Mutating a minibinder against a Burkholderiaceae response regulator

The target was the response regulator of a C4-dicarboxylate transport system from Burkholderiaceae.

Target sequence: MPPLRERREDIVALFEHFMLVAAVRYQRPAPILSELQRQALMQRAWPGNVRELRNAADRLVLGVPEGGTRADALDDSTPLKERMEHYERAVIADTLARTGGAVSQAADLLQVGKATLYDKIKRYGL

Starting binder: NRRIRRQAIYYAYRLTRRLRRRGSRRPSPETREVARYLYEFIRENGDGATDPLSRRIADELRDFLR

A model of the two together, with the target as the first chain:
Amino acid sequence: MPPLRERREDIVALFEHFMLVAAVRYQRPAPILSELQRQALMQRAWPGNVRELRNAADRLVLGVPEGGTRADALDDSTPLKERMEHYERAVIADTLARTGGAVSQAADLLQVGKATLYDKIKRYGL
Amino acid sequence: NRRIRRQAIYYAYRLTRRLRRRGSRRPSPETREVARYLYEFIRENGDGATDPLSRRIADELRDFLR
């Protein structure tokens, strides 16, 4: 089995999978990863391979670093632009999930132009 | 849990998009396991009859797994 560092594109899919499994086990919704978070996951070495990846997903879903509540939420000291982008990304991601990935329906629900939504999807790595 | 189900659909959507972009390349065994888990999760927890788009995503995963 090749190490994760040799198939970095699989890392995000596996991590999201492990987050979903943890969400079911602990009855807690998993956070939606930002593009920065996904890039950080792909750049990590993962010397413990799949076991280390699974443990990291469990810790994230349980919120261990911050005691489990709103650990992925930005705090009040974060610049306004970054806070708004975080919220916007989360809303778009949730809407895409609700529409099963249908961008046209998501654009209708969000009341934004389809081209605008495509641009945001690309920018946020959705 | 409705929020967890929505997240599963979103992850399945992202996976199907990635698989389409890769064309005919064979995905790793782990990616196939992820696809199987998502397909079974959506089917078992689905109000899929009430959400035809999630059914389409699940059908894409099923076709991929054949």

All structures here were modelled, so every effect on binding is a prediction rather than a measurement.

Round 1 tested Arg14Ile and Ile57Tyr, and the predicted effect on binding was negative. Arg14, on the binder's first helix, had formed a salt bridge with target Glu16 despite lying near the like-charged Arg38, while Ile57 only grazed target Gly100. The variant had no reliable pose, possibly because isoleucine cannot pair with Glu16.

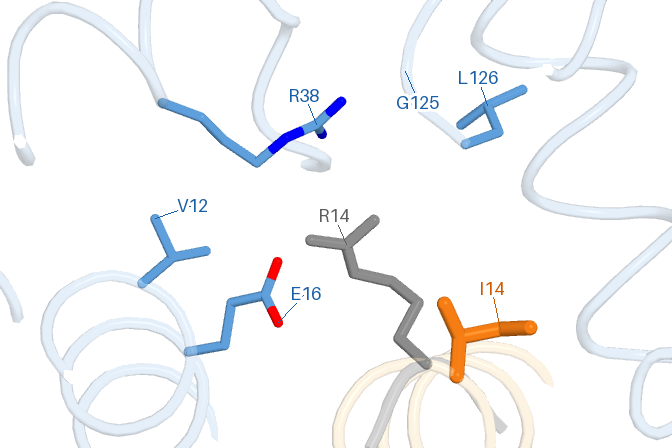
Arg14Ile overlaid on the parent pose near Glu16 and Arg38, with the old side chain gray, the new one orange and target residues blue. Only one of the repeated predictions is pictured each time, with dashes for its possible hydrogen bonds; the text counts only contacts that most of the models share.

In round 2, Arg3Ile and Thr31Leu appeared to leave the modelled binder better at binding. Ile3 lay against target Pro29 as arginine had, a nonpolar match for the proline ring. On the second helix, Leu31 traded threonine's hydrogen bond to target Asp10 for packing against it. Either mutation could have helped, and both entered the parent sequence.

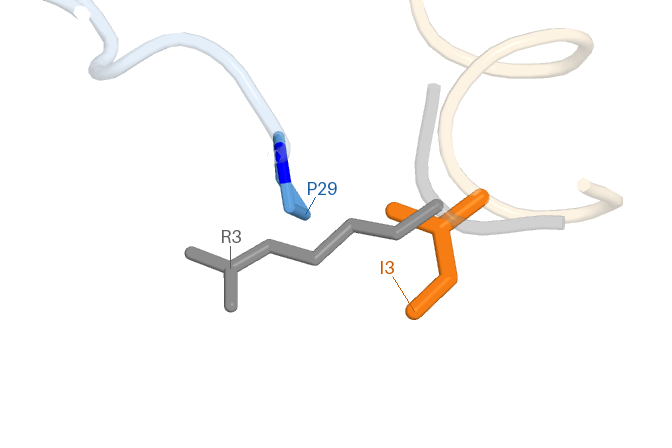
Arg3Ile beside target Pro29.

Given Arg6Glu and Glu30Gln, the round 3 variant was expected to roughly equal the parent sequence. Position 6 had no steady contact either way. Gln30 replaced a salt bridge to target Arg7 with a hydrogen bond, suggesting that a neutral polar partner could suffice. Neither was kept.

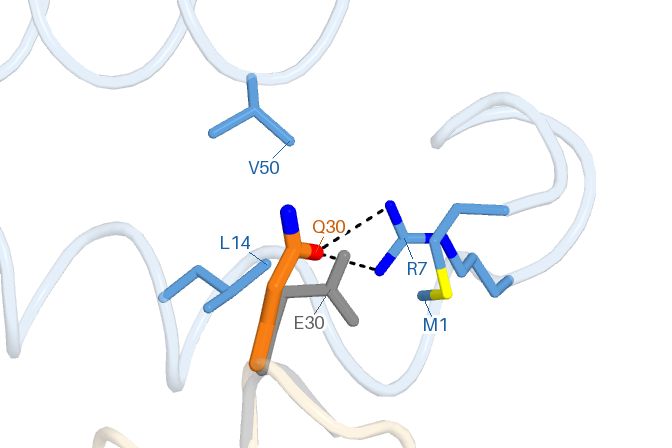
Glu30Gln near target Arg7 and Leu14.

With Gln7Glu and Tyr11Val in round 4, the binder was predicted to hold the target less firmly. Glu7 kept the hydrogen bond to the backbone of target Ala30 but lost glutamine's packing on Pro29 and Ala30. Val11 touched target Glu16 but, unlike tyrosine, missed Leu20. Thinner packing probably explained the decline, and both were dropped.

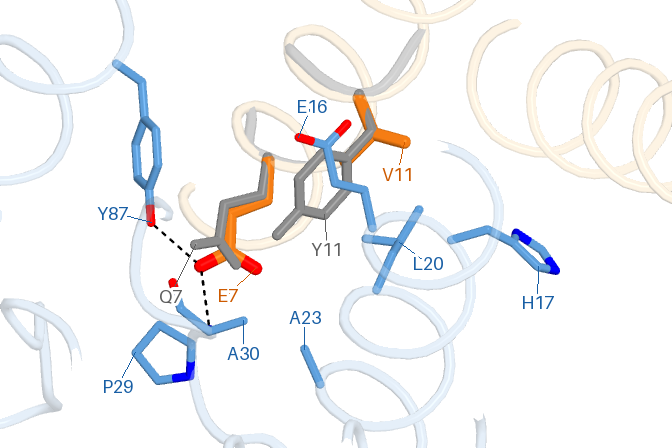
Gln7Glu and Tyr11Val among target Glu16, Leu20, Pro29 and Ala30.

Under Ala8Thr, Glu30Leu and Leu53Phe in round 5, the modelled interaction was strongly disfavoured, and no dependable pose emerged. Threonine added bulk where Ala8 met target Leu20, and Leu30 could offer target Arg7 no polar partner. Leu53 had lacked a steady contact, so the first two were likelier causes. The parent sequence stayed.

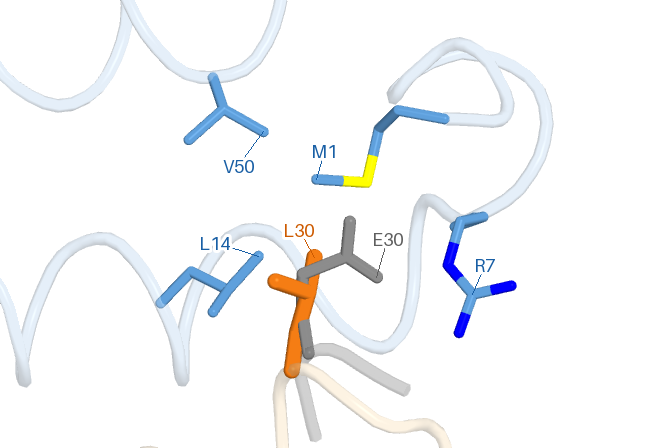
Glu30Leu near target Met1, Arg7 and Leu14.

Round 6 brought Glu30Asp and Val34Ala: predicted binding improved over the parent sequence. Asp30 kept the salt bridge to target Arg7 and also packed against Met1 and Leu14. Ala34 still touched target His17, and binder Leu38 now reached target Leu20. Shorter side chains may have let the second helix settle closer. Both were carried forward.

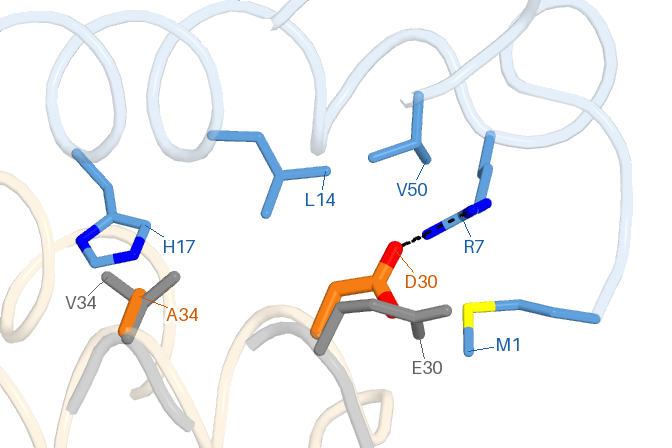
Glu30Asp and Val34Ala by target Met1, Arg7, Leu14 and His17.

Round 7 combined Ala8Leu and Arg14Glu, and the computed effect on binding was strongly negative. The pose shifted, and Glu14 paired with target Arg98 in place of Glu16, which would have repelled it. Leu8 still met target Leu20, but binder Tyr37 and Leu38 lost that contact. Charge reversal, crowding or both could have displaced the binder, and neither mutation was kept.

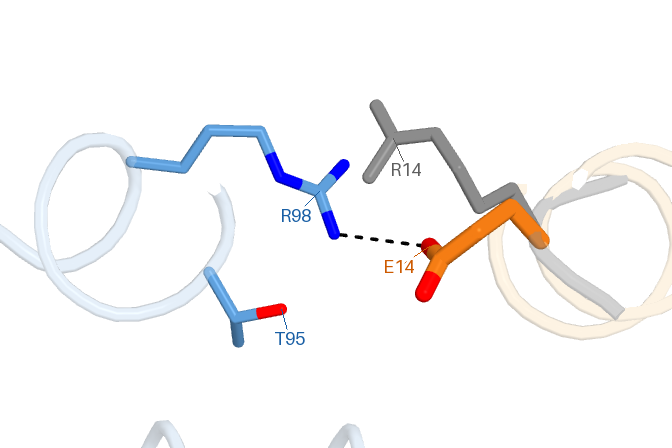
Arg14Glu with target Thr95 and Arg98.

In round 8, Arg2Glu, Tyr13Arg and Asp30Glu left the modelled binder no better or worse at binding, so the parent sequence stood. Positions 2 and 13 made no steady contacts. Glu30 kept target Arg7 and Leu14, exchanging Met1 for Val50. Either acid seemed acceptable, hinting that Ala34 had mattered more in round 6.

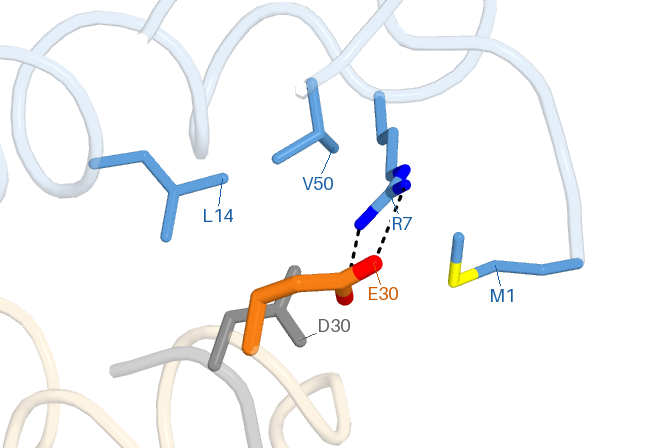
Asp30Glu among target Met1, Arg7, Leu14 and Val50.

Given Ala8Tyr and Ala34Lys, the round 9 variant was expected to fall far short of the parent sequence. The two alanines had sat against target Leu20 and His17, respectively. Much larger side chains plausibly held the helices off the target, but the model found no convincing pose to confirm this. Both alanines stayed.

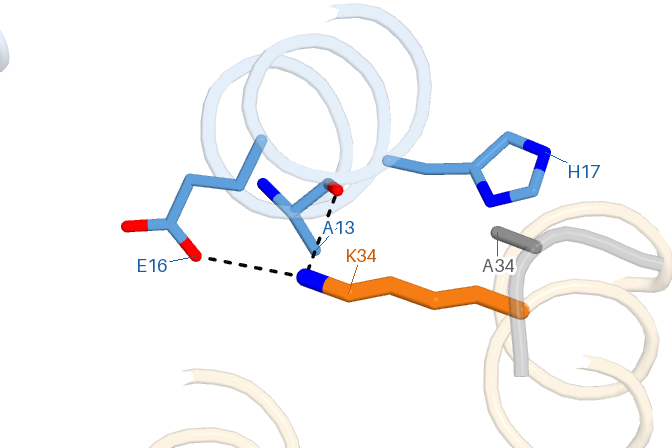
Ala34Lys near target Ala13, Glu16 and His17.

With Tyr11Ile and Arg20Trp in round 10, the predicted hold on the target was much weaker, and the pose was uncertain. Tyr11 had covered target Glu16 and Leu20, whereas binder Arg20 had no steady contact. Isoleucine, like valine, branches next to the backbone and may have fitted poorly, though tryptophan could also have contributed. Both were discarded.

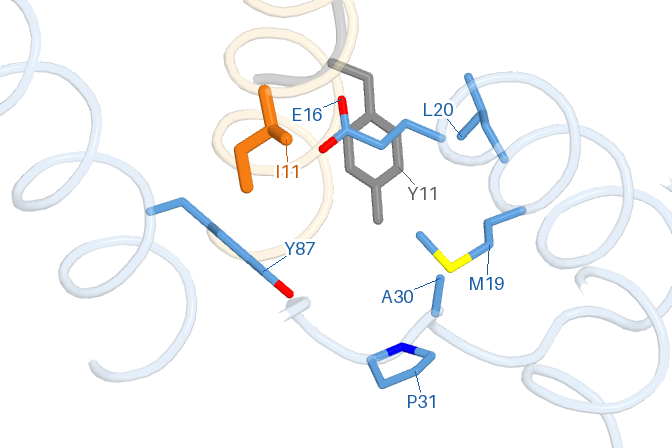
Tyr11Ile overlaid on the parent pose near target Glu16, Met19 and Leu20.

Under Arg14His and Leu31Tyr in round 11, the computed interaction was heavily disfavoured, with no trustworthy pose. Histidine, shorter and mostly neutral, was unlikely to preserve the salt bridge to target Glu16. Tyrosine may have been too large for leucine's place against target Asp10 and Leu14. Neither was retained.

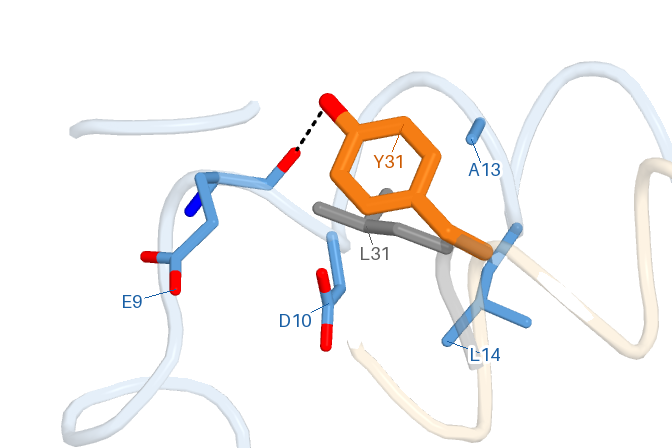
Leu31Tyr near target Asp10, Ala13 and Leu14.

Round 12 introduced Asn1Ser, Leu38His and Thr50Phe: modelled binding improved. His38 kept leucine's packing on target Leu20 and added a hydrogen bond to His17, although binder Tyr11 lost Leu20. Position 1 still only brushed target Gln27, and loop position 50 had no steady contact. The new hydrogen bond was the most evident explanation, but was never tested alone. All three joined the parent sequence.

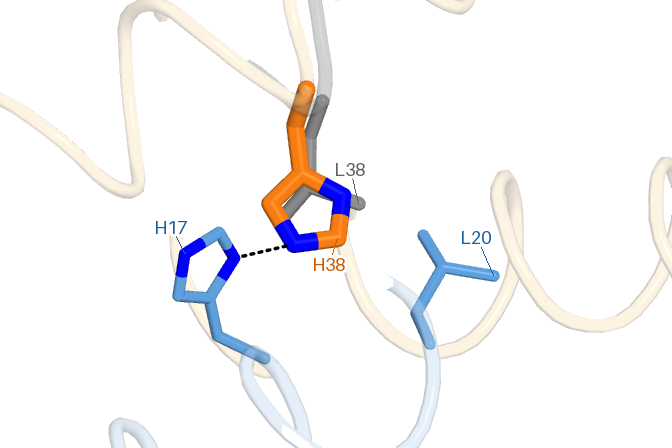
Leu38His with target His17 and Leu20.

Round 13 tried Tyr11Leu and Leu53Glu, and the predicted effect on binding was neutral. Leu11 packed on target Glu16 and Leu20, where tyrosine had met Glu16 and Met19. Position 53, on the third helix, gained contacts with target Ala97, Arg98 and Thr99, while binder His38 lost its hydrogen bond. Gains and losses may have cancelled, and neither mutation was adopted.

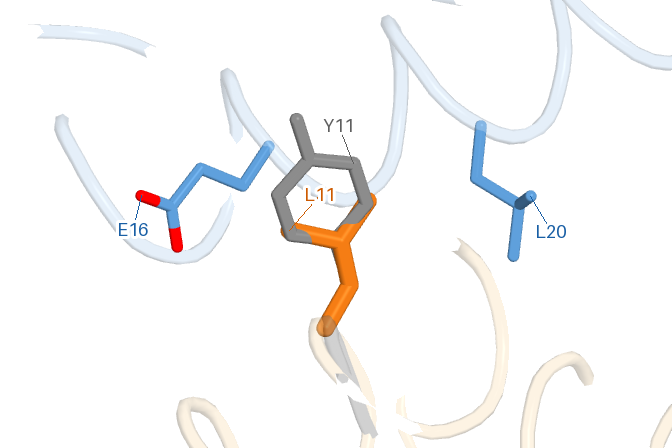
Tyr11Leu against target Glu16 and Leu20.

In round 14, Ala8Ile and Ala49Pro appeared to leave the modelled binder worse at binding, and were dropped. Ile8 reached target Val24 as well as Leu20, while position 49 stayed without steady contact. However, binder Arg18 lost its salt bridge to target Asp10, pairing with Glu16 instead, and the His38 hydrogen bond disappeared.

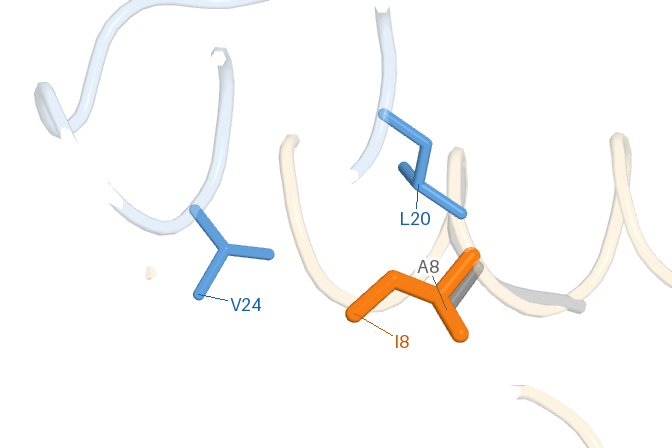
Ala8Ile beside target Leu20 and Val24.

Given Ala8Ile and Ile9Val, the round 15 variant was expected to fall short of the parent sequence. Val9 just grazed target Ala97. Ile8 again added target Val24, and the same bonds from binder Arg18 and His38 were lost. The repetition suggested that bulk at position 8 disturbed polar contacts elsewhere. The parent sequence stayed.

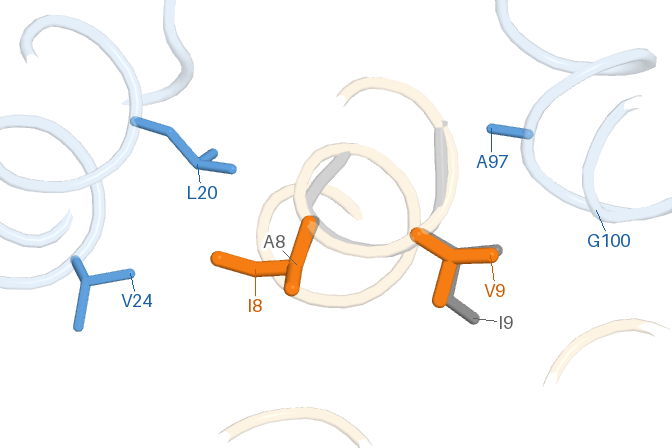
Ala8Ile and Ile9Val with target Leu20, Val24 and Ala97.

With Leu53Glu and Asp63Ala in round 16, the binder was predicted to hold the target about as firmly, and neither was kept. Glu53 gained a contact with target Ala102, while position 63 had no steady contact before or after. The third helix seemed to contribute little.

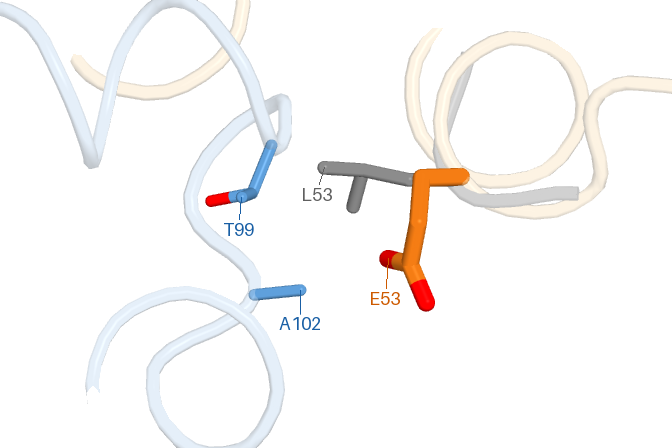
Leu53Glu near target Thr99 and Ala102.

The best design was the parent sequence from round 12, carrying Asn1Ser, Arg3Ile, Glu30Asp, Thr31Leu, Val34Ala, Leu38His and Thr50Phe. It had a confidently modelled interface and was predicted to bind far better than the start.

Final binder: SRIIRRQAIYYAYRLTRRLRRRGSRRPSPDLREAARYHYEFIRENGDGAFDPLSRRIADELRDFLR

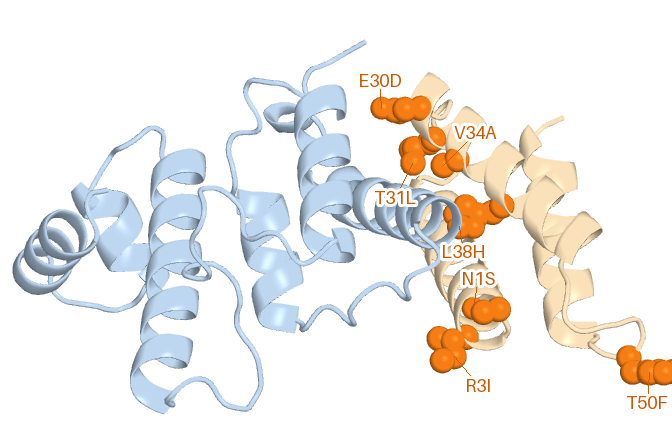
The final complex, with the target pale blue, the binder pale orange and the mutated side chains as orange spheres.

Overall, the predictions favoured an interface carried by the binder's first two helices. The best design placed Ile3 and Gln7 against target Pro29 and Ala30, and Ile4, Tyr37 and Phe41 over the nonpolar patch of target Leu20, Val21 and Val24. Its arginines at 14, 18 and 22 paired with target Glu16 and Asp10. The models preferred alanine at binder positions 8 and 34, tyrosine or leucine at 11, an acid or glutamine at 30 facing target Arg7, leucine at 31, and histidine at 38 bonding to target His17.

Variants fared worse in prediction when they enlarged Ala8, replaced Arg14, or put valine or isoleucine at 11. Leu30, Tyr31 and Lys34 each appeared in one much poorer variant. Because mutations always came in groups, these preferences remained inferences, best supported where they recurred, at positions 8 and 14.